# Designing a nanobody against a bacterial RelE/ParE family toxin

This site posed a problem of mixed chemistry: a binder had to cover exposed hydrophobic side chains while accommodating the arginines and glutamates beside them. The target was a bacterial type II toxin-antitoxin system toxin of the RelE/ParE family, possibly just one domain of it, and the binder was a 118-residue nanobody.

Target sequence: MKFGKSDAKRGWDELCRTATANARRAFEVLRAQPCPFPETTRQHRLKGSLRSTTFDGQSYPLWQYEVTSGGRIWYCVDEAKRIVWLLHAGPKHPKATE

Starting nanobody: QVQLVESGGGLVRPGGSLRLSCAASGSISSMDVVGWYRQAPGKQRELVARIFSFIGTEYADSVKGRFTISRDNAKNAVYLQMNSLKPEDTAVYYCNAEKGFWPPKTYWGQGTQVTVSS

Predicted structure:
């Protein structure tokens, strides 16, 4: 797992401080299967304008995992390199309008 | 390939202390998770303590406040300090390390016996 943005690193560290057990569970889930089929309510692709993201010059499906009731992570997956890129961590409604 | 070798096990009286060491042949600093598990006769292997590189440390409820896990990347080692030992802590203790994603690669040591008996 790697951090694609500095605010994702800060948000992840906050989740680890405030919800350590949930952060451990999130890490284990992503290690086992970051892109489940079928999708679940806790782990799924984002929709609409957030359906994909461009990272490092490439377009990826954007995924969300619910760490806590108020905390989410957004990530994309480089399947070839087996890397999960964390792009956001924090409150469940990251600002798509900013 | 990583090899893990435990040491520091032995016989100790109740209330005593032991320090387990785990020496790694490969780089322990590259591991996402390092930890200690134990298995008593007739029981399943259970978590004792784990360190997650990006998260923190997890202890089994039965050892919280008595056991401390640590890692020393420079010495390429993982340690378990066991204080206030009880007969219920008698088991074979295994070092574990995990690296990578879907699936993670898992490495186990051969185990070291800890016996707590009067």
């Amino acid at each position: 797992m790697k951090f694609g943005k500095s605010d994702a690193k800060r948000g992840w560290d906050e989740l680890c401080r405030t919800a350590t057990a949930n952060a451990r569970r999130a890490f284990e889930v992503l290690r086992a299967q970051p892109c489940p089929f079928p999708e679940t309510t806790r782990q799924h692709r984002l929709k609409g304008s957030l359906r994909s993201t461009t990272f490092d010059g490439q377009s990826y499906p954007l995924w969300q995992y619910e760490v806590t009731s108020g905390g989410r992570i957004w990530y994309c997956v480089d399947e070839a390199k087996r890397i999960v890129w964390l792009l956001h961590a924090g409150p469940k409604h990251p600002k798509a309008t900013e | 390939q990583v090899q893990l070798v435990e040491s520091g096990g032995g016989l100790v009286r109740p209330g005593g202390s032991l320090r387990l060491s785990c020496a790694a042949s490969g780089s322990i600093s590259s591991m996402d998770v390092v930890g200690w598990y134990r298995q008593a006769p007739g029981k399943q292997r259970e978590l004792v303590a784990r360190i997650f590189s990006f998260i923190g440390t997890e202890y089994a409820d039965s050892v919280k406040g008595r056991f401390t896990i640590s890692r020393d990347n420079a010495k390429n080692a993982v340690y378990l300090q066991m204080n206030s030992l009880k007969p219920e802590d008698t088991a074979v203790y295994y070092c574990n390390a995990e690296k990578g994603f879907w699936p993670p690669k898992t490495y186990w040591g051969q185990g070291t016996q800890v016996t707590v008996s009067s």

The structures and binding outcomes were all estimated by computation, and none has been measured. Numbering runs sequentially along each chain and follows no antibody scheme. Each variant was made from the best design so far, called the incumbent, and compared with it.

## CDR2 and CDR3 along the target helix

The first variant combined T57S in CDR2 with G100Y in CDR3. Binder T57 had only grazed target R24, and binder G100 had only grazed target R31. Predicted binding was far weaker, so the starting design stayed. The variant could not be placed reliably on the target. A tyrosine may have crowded the loop or ruled out a backbone shape open to glycine, but this pair could not separate the two replacements.

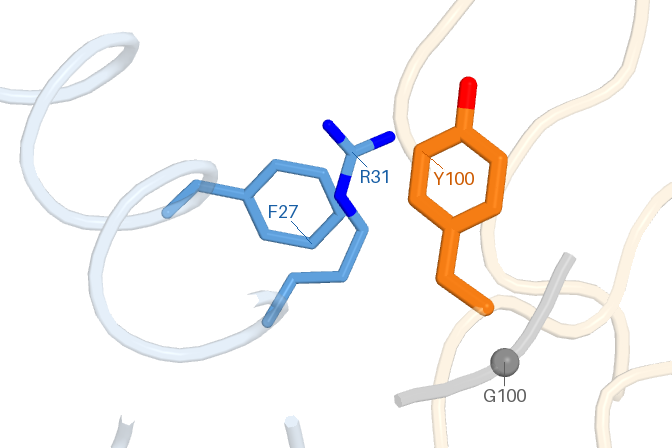
G100Y is shown near target F27 and R31, with the old side chain gray, the new one orange and target residues blue. Here and below, any dashes link polar atoms that lie close in one sampled model; the text counts only contacts that most of the models share.

F101I changed a CDR3 ring that lay against target M1, F27, L30, R31 and V84. It scored far below the incumbent and was dropped. No dependable model of the complex emerged. Isoleucine is also hydrophobic, so this patch probably needed the reach and flat face of the ring as well as its nonpolar character.

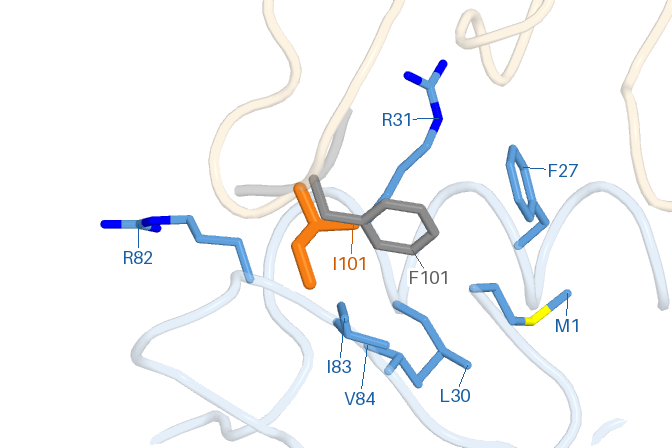
F101I is shown among target M1, F27, L30, R31 and V84.

Next came R50K with F54Y, both in CDR2. Binder R50 had formed a salt bridge with target E28, and F54 a backbone hydrogen bond with target W12. The pair was predicted to bind more weakly and was not kept. K50 hardly reached E28, while Y54 rested on target M1 and F27 without the W12 bond. Binder W102 gained a hydrogen bond to target E79. Losing either the salt bridge or the W12 bond could have caused the decline.

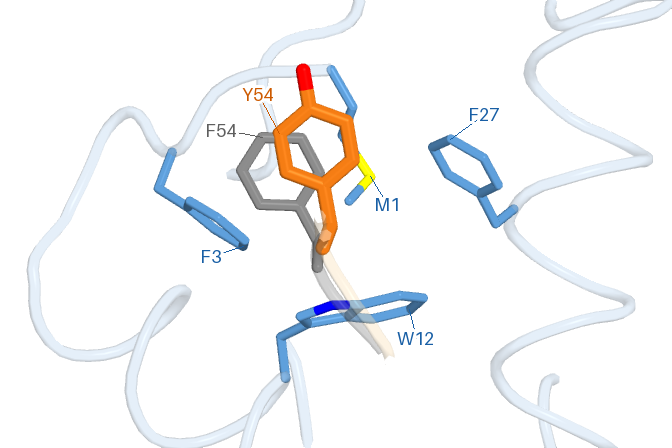
F54Y is shown beside target M1, F3, W12 and F27.

E58Q in CDR2 was paired with P104V in CDR3. Binder E58 had packed against target R24 and formed a salt bridge with it, while P104 sat against target R31. Predicted binding was stronger, and this variant became the incumbent. Q58 kept the packing without the salt bridge, V104 still met R31, and binder W102 gained a hydrogen bond to target E79 and contact with target I83. The exposed salt bridge may have been worth little, or removing proline may have let CDR3 settle better. Neither replacement could be credited alone.

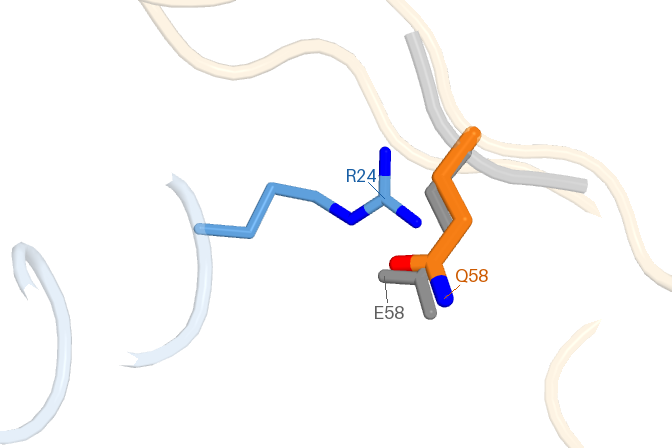
E58Q is shown next to target R24.

F101K put a charge in place of the binder ring covering target M1, F27, L30, R31 and V84. This variant scored below the incumbent and was set aside. K101 gave up that packing and made a hydrogen bond to the backbone of target R82, while binder W102 came to rest on target R31. The new contacts apparently could not make up for the missing ring.

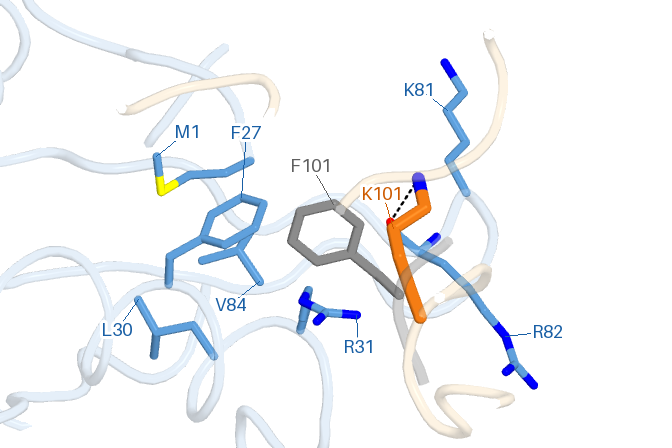
F101K is shown with nearby target residues, including F27, L30, R31, R82 and V84.

F52I replaced a CDR2 ring that touched target R24, F27 and E28. The variant was predicted to bind more tightly and took over as incumbent. I52 kept R24 and F27 but no longer touched E28, and in CDR1, binder V33 replaced D32 as a neighbor of target F27. The smaller side chain likely let the loops close around that aromatic ring with more suitable, nonpolar partners.

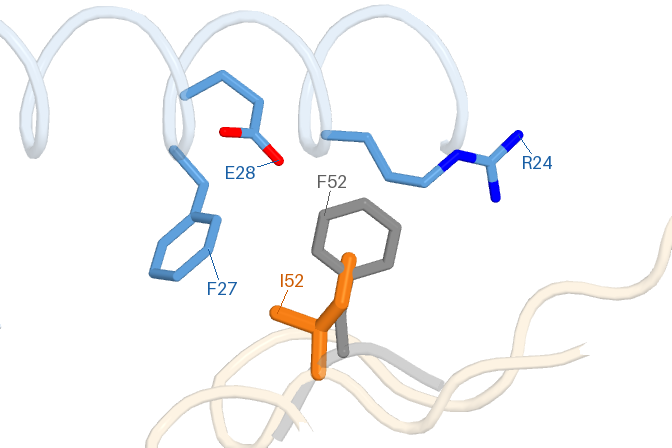
F52I is shown against target R24, F27 and E28.

## The tips of the two loops

The following variant carried F54W and G100T. By then binder F54 lay against target M1 and F27 in addition to its backbone bond with target W12, and G100 still just brushed target R31. Predicted binding was much weaker, leaving the incumbent in place. The modelling gave no trustworthy pose. Tryptophan may have been too large, or the branched threonine may have distorted CDR3.

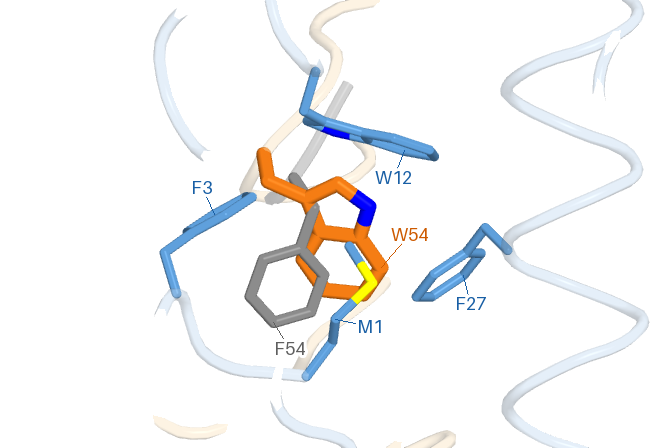
F54W is overlaid on the earlier design's pose, near target M1, F3, W12 and F27.

F101E and W102R changed the neighboring CDR3 aromatics together. Binder F101 covered the patch around target F27 and L30. W102 packed against target P34, V77, E79, R82, I83 and V84, with a hydrogen bond to E79 and backbone hydrogen bonds involving R31 and R82. The variant scored far below the incumbent and was discarded. Its position on the target was uncertain. Although both new charges had possible partners nearby, they were probably poor substitutes for rings covering nonpolar surface.

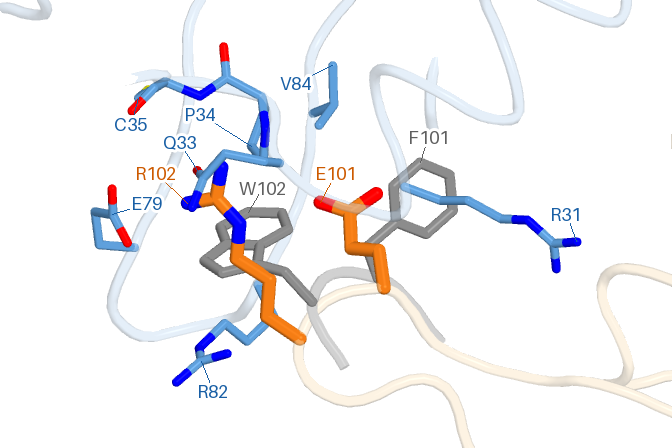
W102R and F101E are overlaid on the earlier design's pose, near target R31, P34, E79, R82 and V84.

W102R was also tried with I55F. Binder I55, in CDR2, nestled against target W12, C16, R24 and F27, while W102 occupied its site by target P34, V77 and V84. This combination was predicted to bind far more weakly and was rejected. Again no reliable complex was found. Arginine close to target R31 and R82 was a plausible liability, so little could be concluded about I55F itself.

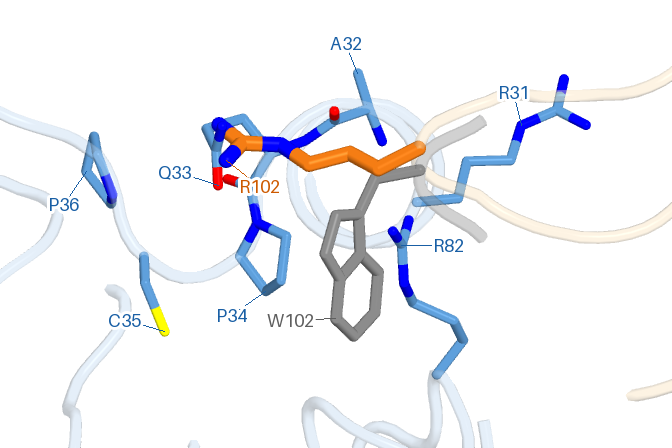
W102R is overlaid on the earlier design's pose, near target R31, P34 and R82.

F54V altered only the binder ring that touched target M1 and F27 and whose backbone bonded to target W12. It scored above the incumbent and was carried forward. V54 preserved those interactions and added contact with target F3. A compact side chain presumably sat closer against the target's N-terminal segment, a reading consistent with the earlier tyrosine and tryptophan variants.

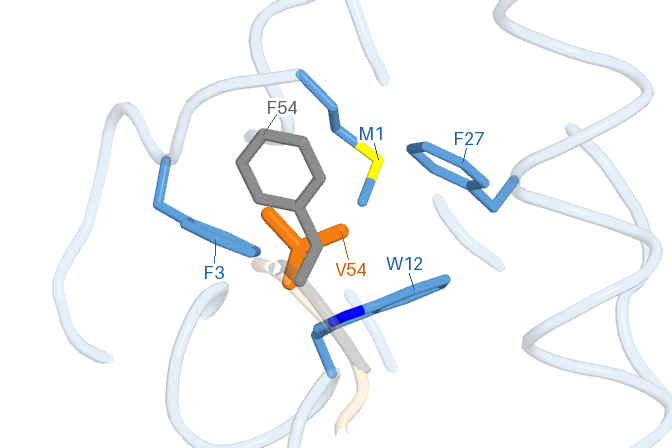
F54V is shown beside target M1, F3, W12 and F27.

## The CDR2 flanks and the surface under W102

I52T and T57L were introduced together. At this stage binder I52 packed against target F27, and T57 made only glancing contact with target R24. Predicted binding was weaker, and the incumbent stayed. T52 still touched F27, and L57 made a backbone hydrogen bond with R24. However, binder I55 lost contact with target A23, and binder E98 came close to the like-charged target E28. That repulsion or the more polar residue at 52 could have been responsible.

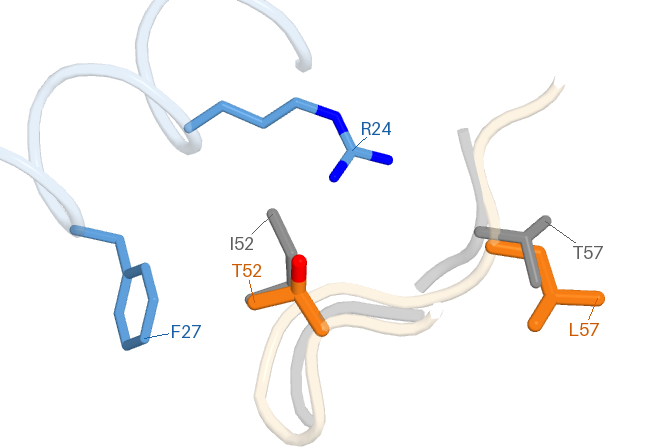
I52T and T57L are shown near target R24 and F27.

W102S removed the binder indole that lay on target P34, V77, E79, R82 and V84. The variant was predicted to bind much more weakly and was not retained. S102 kept the backbone hydrogen bonds with target R31 and R82 but lost the packing. Binder F101 shifted toward target P34 and V77, gaining a backbone bond with R82 and abandoning target M1, F27 and L30. One ring evidently could not cover both patches, and the backbone bonds did not compensate.

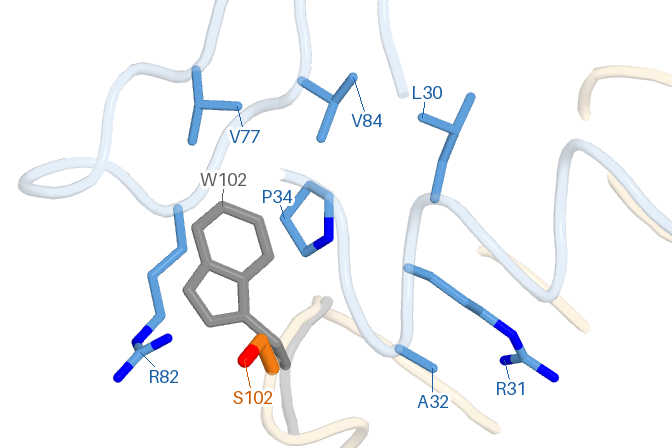
W102S is shown among target R31, P34, V77, R82 and V84.

T57P placed proline at the CDR2 position that skimmed target R24. Predicted binding was essentially unchanged, so threonine was kept. P57 was modelled with a backbone hydrogen bond to R24, and binder V54 gained contact with target W12 while I55 lost target F27. These small shifts may have offset one another.

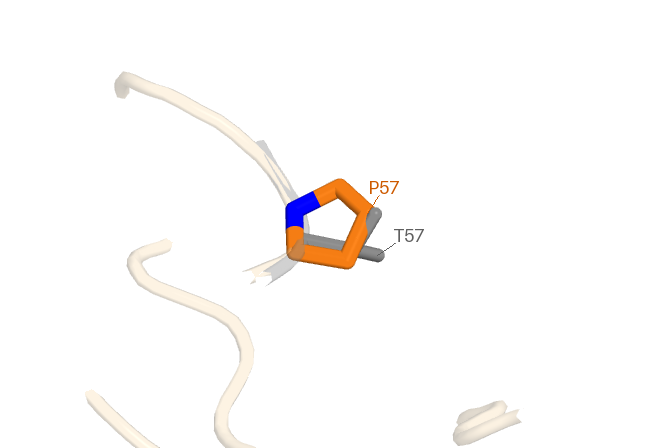
T57P is shown with no target residue close enough to be drawn.

V54L was combined with Q58E. Binder V54 touched target M1, F3 and F27 and bonded through its backbone to target W12, while Q58 leaned on target R24. The pair scored below the incumbent and was dropped. L54 lost F3 but kept the other interactions, and E58 restored the salt bridge with R24. Leucine may have fitted less snugly, or the charge may have been unhelpful. In either case, regaining the salt bridge was not enough.

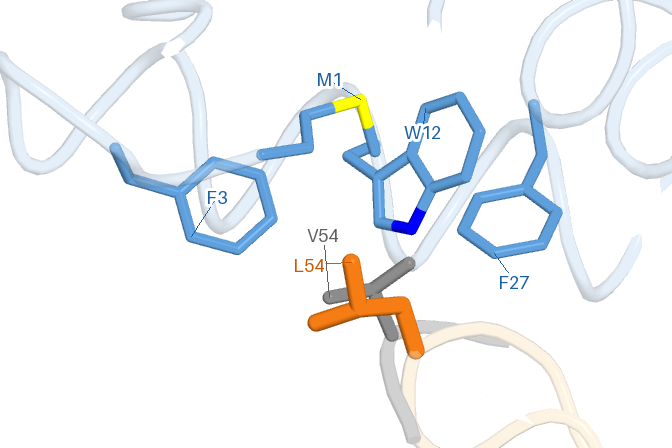
V54L is shown beside target M1, F3, W12 and F27.

T57S was then tested alone, trimming a methyl group from the binder residue at the edge of target R24. It scored about level with the incumbent, which remained. S57 was just as peripheral, although binder V54 lost its contact with target F3. This tolerance pointed to G100Y as the likelier problem in the first variant, with the caveat that the backgrounds differed.

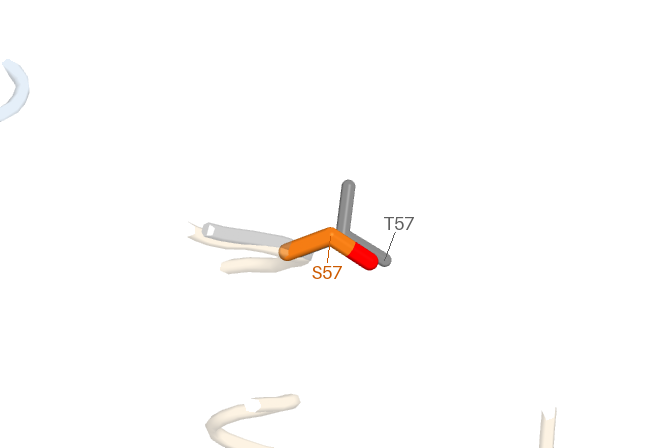
T57S is shown with no target residue near enough to appear.

I52T was also tested alone, changing the binder side chain resting on target F27. It was predicted to bind more weakly, and isoleucine stayed. T52 still met F27, but binder I55 again lost target A23. Threonine is shorter and carries a hydroxyl, so it probably supported this hydrophobic cluster less well. It could therefore have accounted for the earlier decline alongside T57L.

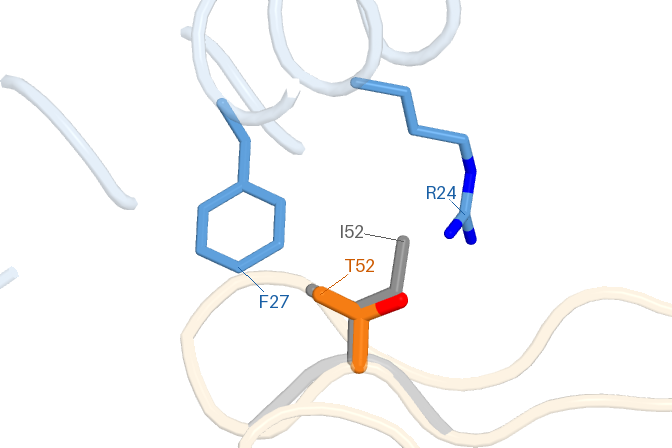
I52T is shown near target R24 and F27.

## What this target wants from a binder

The best design carried F52I, F54V, E58Q and P104V. It scored far above the starting nanobody, and its interface was predicted with confidence.

Final nanobody: QVQLVESGGGLVRPGGSLRLSCAASGSISSMDVVGWYRQAPGKQRELVARIISVIGTQYADSVKGRFTISRDNAKNAVYLQMNSLKPEDTAVYYCNAEKGFWPVKTYWGQGTQVTVSS

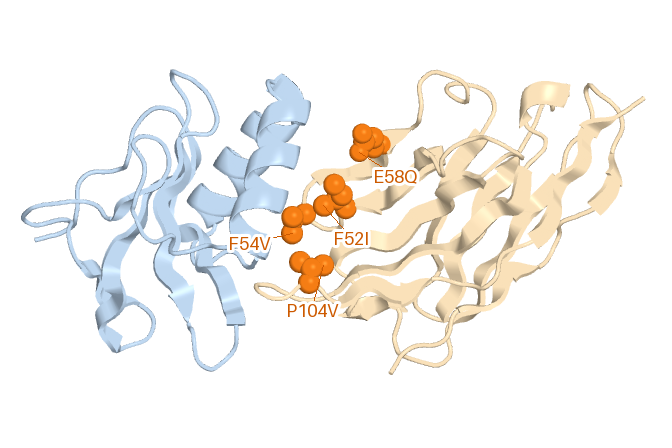
The whole final complex is shown with the target pale blue, the binder pale orange and the side chains that differ from the start as orange spheres.

The predictions favored large aromatics at the CDR3 tip: F101 over target M1, F27, L30, R31 and V84, and W102 over target P34, V77 and V84, with backbone bonds to R31 and R82. In CDR2 they favored branched aliphatic residues: I52 on target F27 and V54 by target M1 and F3. Binder I55 completed that cluster against target W12, C16, A23, R24 and F27, though it was never replaced alone.

Around this core, the final model retained salt bridges from binder R50 to target E28 and from binder E98 to target R31. Q58 and V104 were favored as a pair, and position 57 tolerated serine or proline. The predictions argued against shrinking or charging binder positions 101 and 102, against threonine or phenylalanine at 52, and against side chains bulkier than valine at 54. Keeping G100 also looked prudent, although it was only ever changed alongside another residue.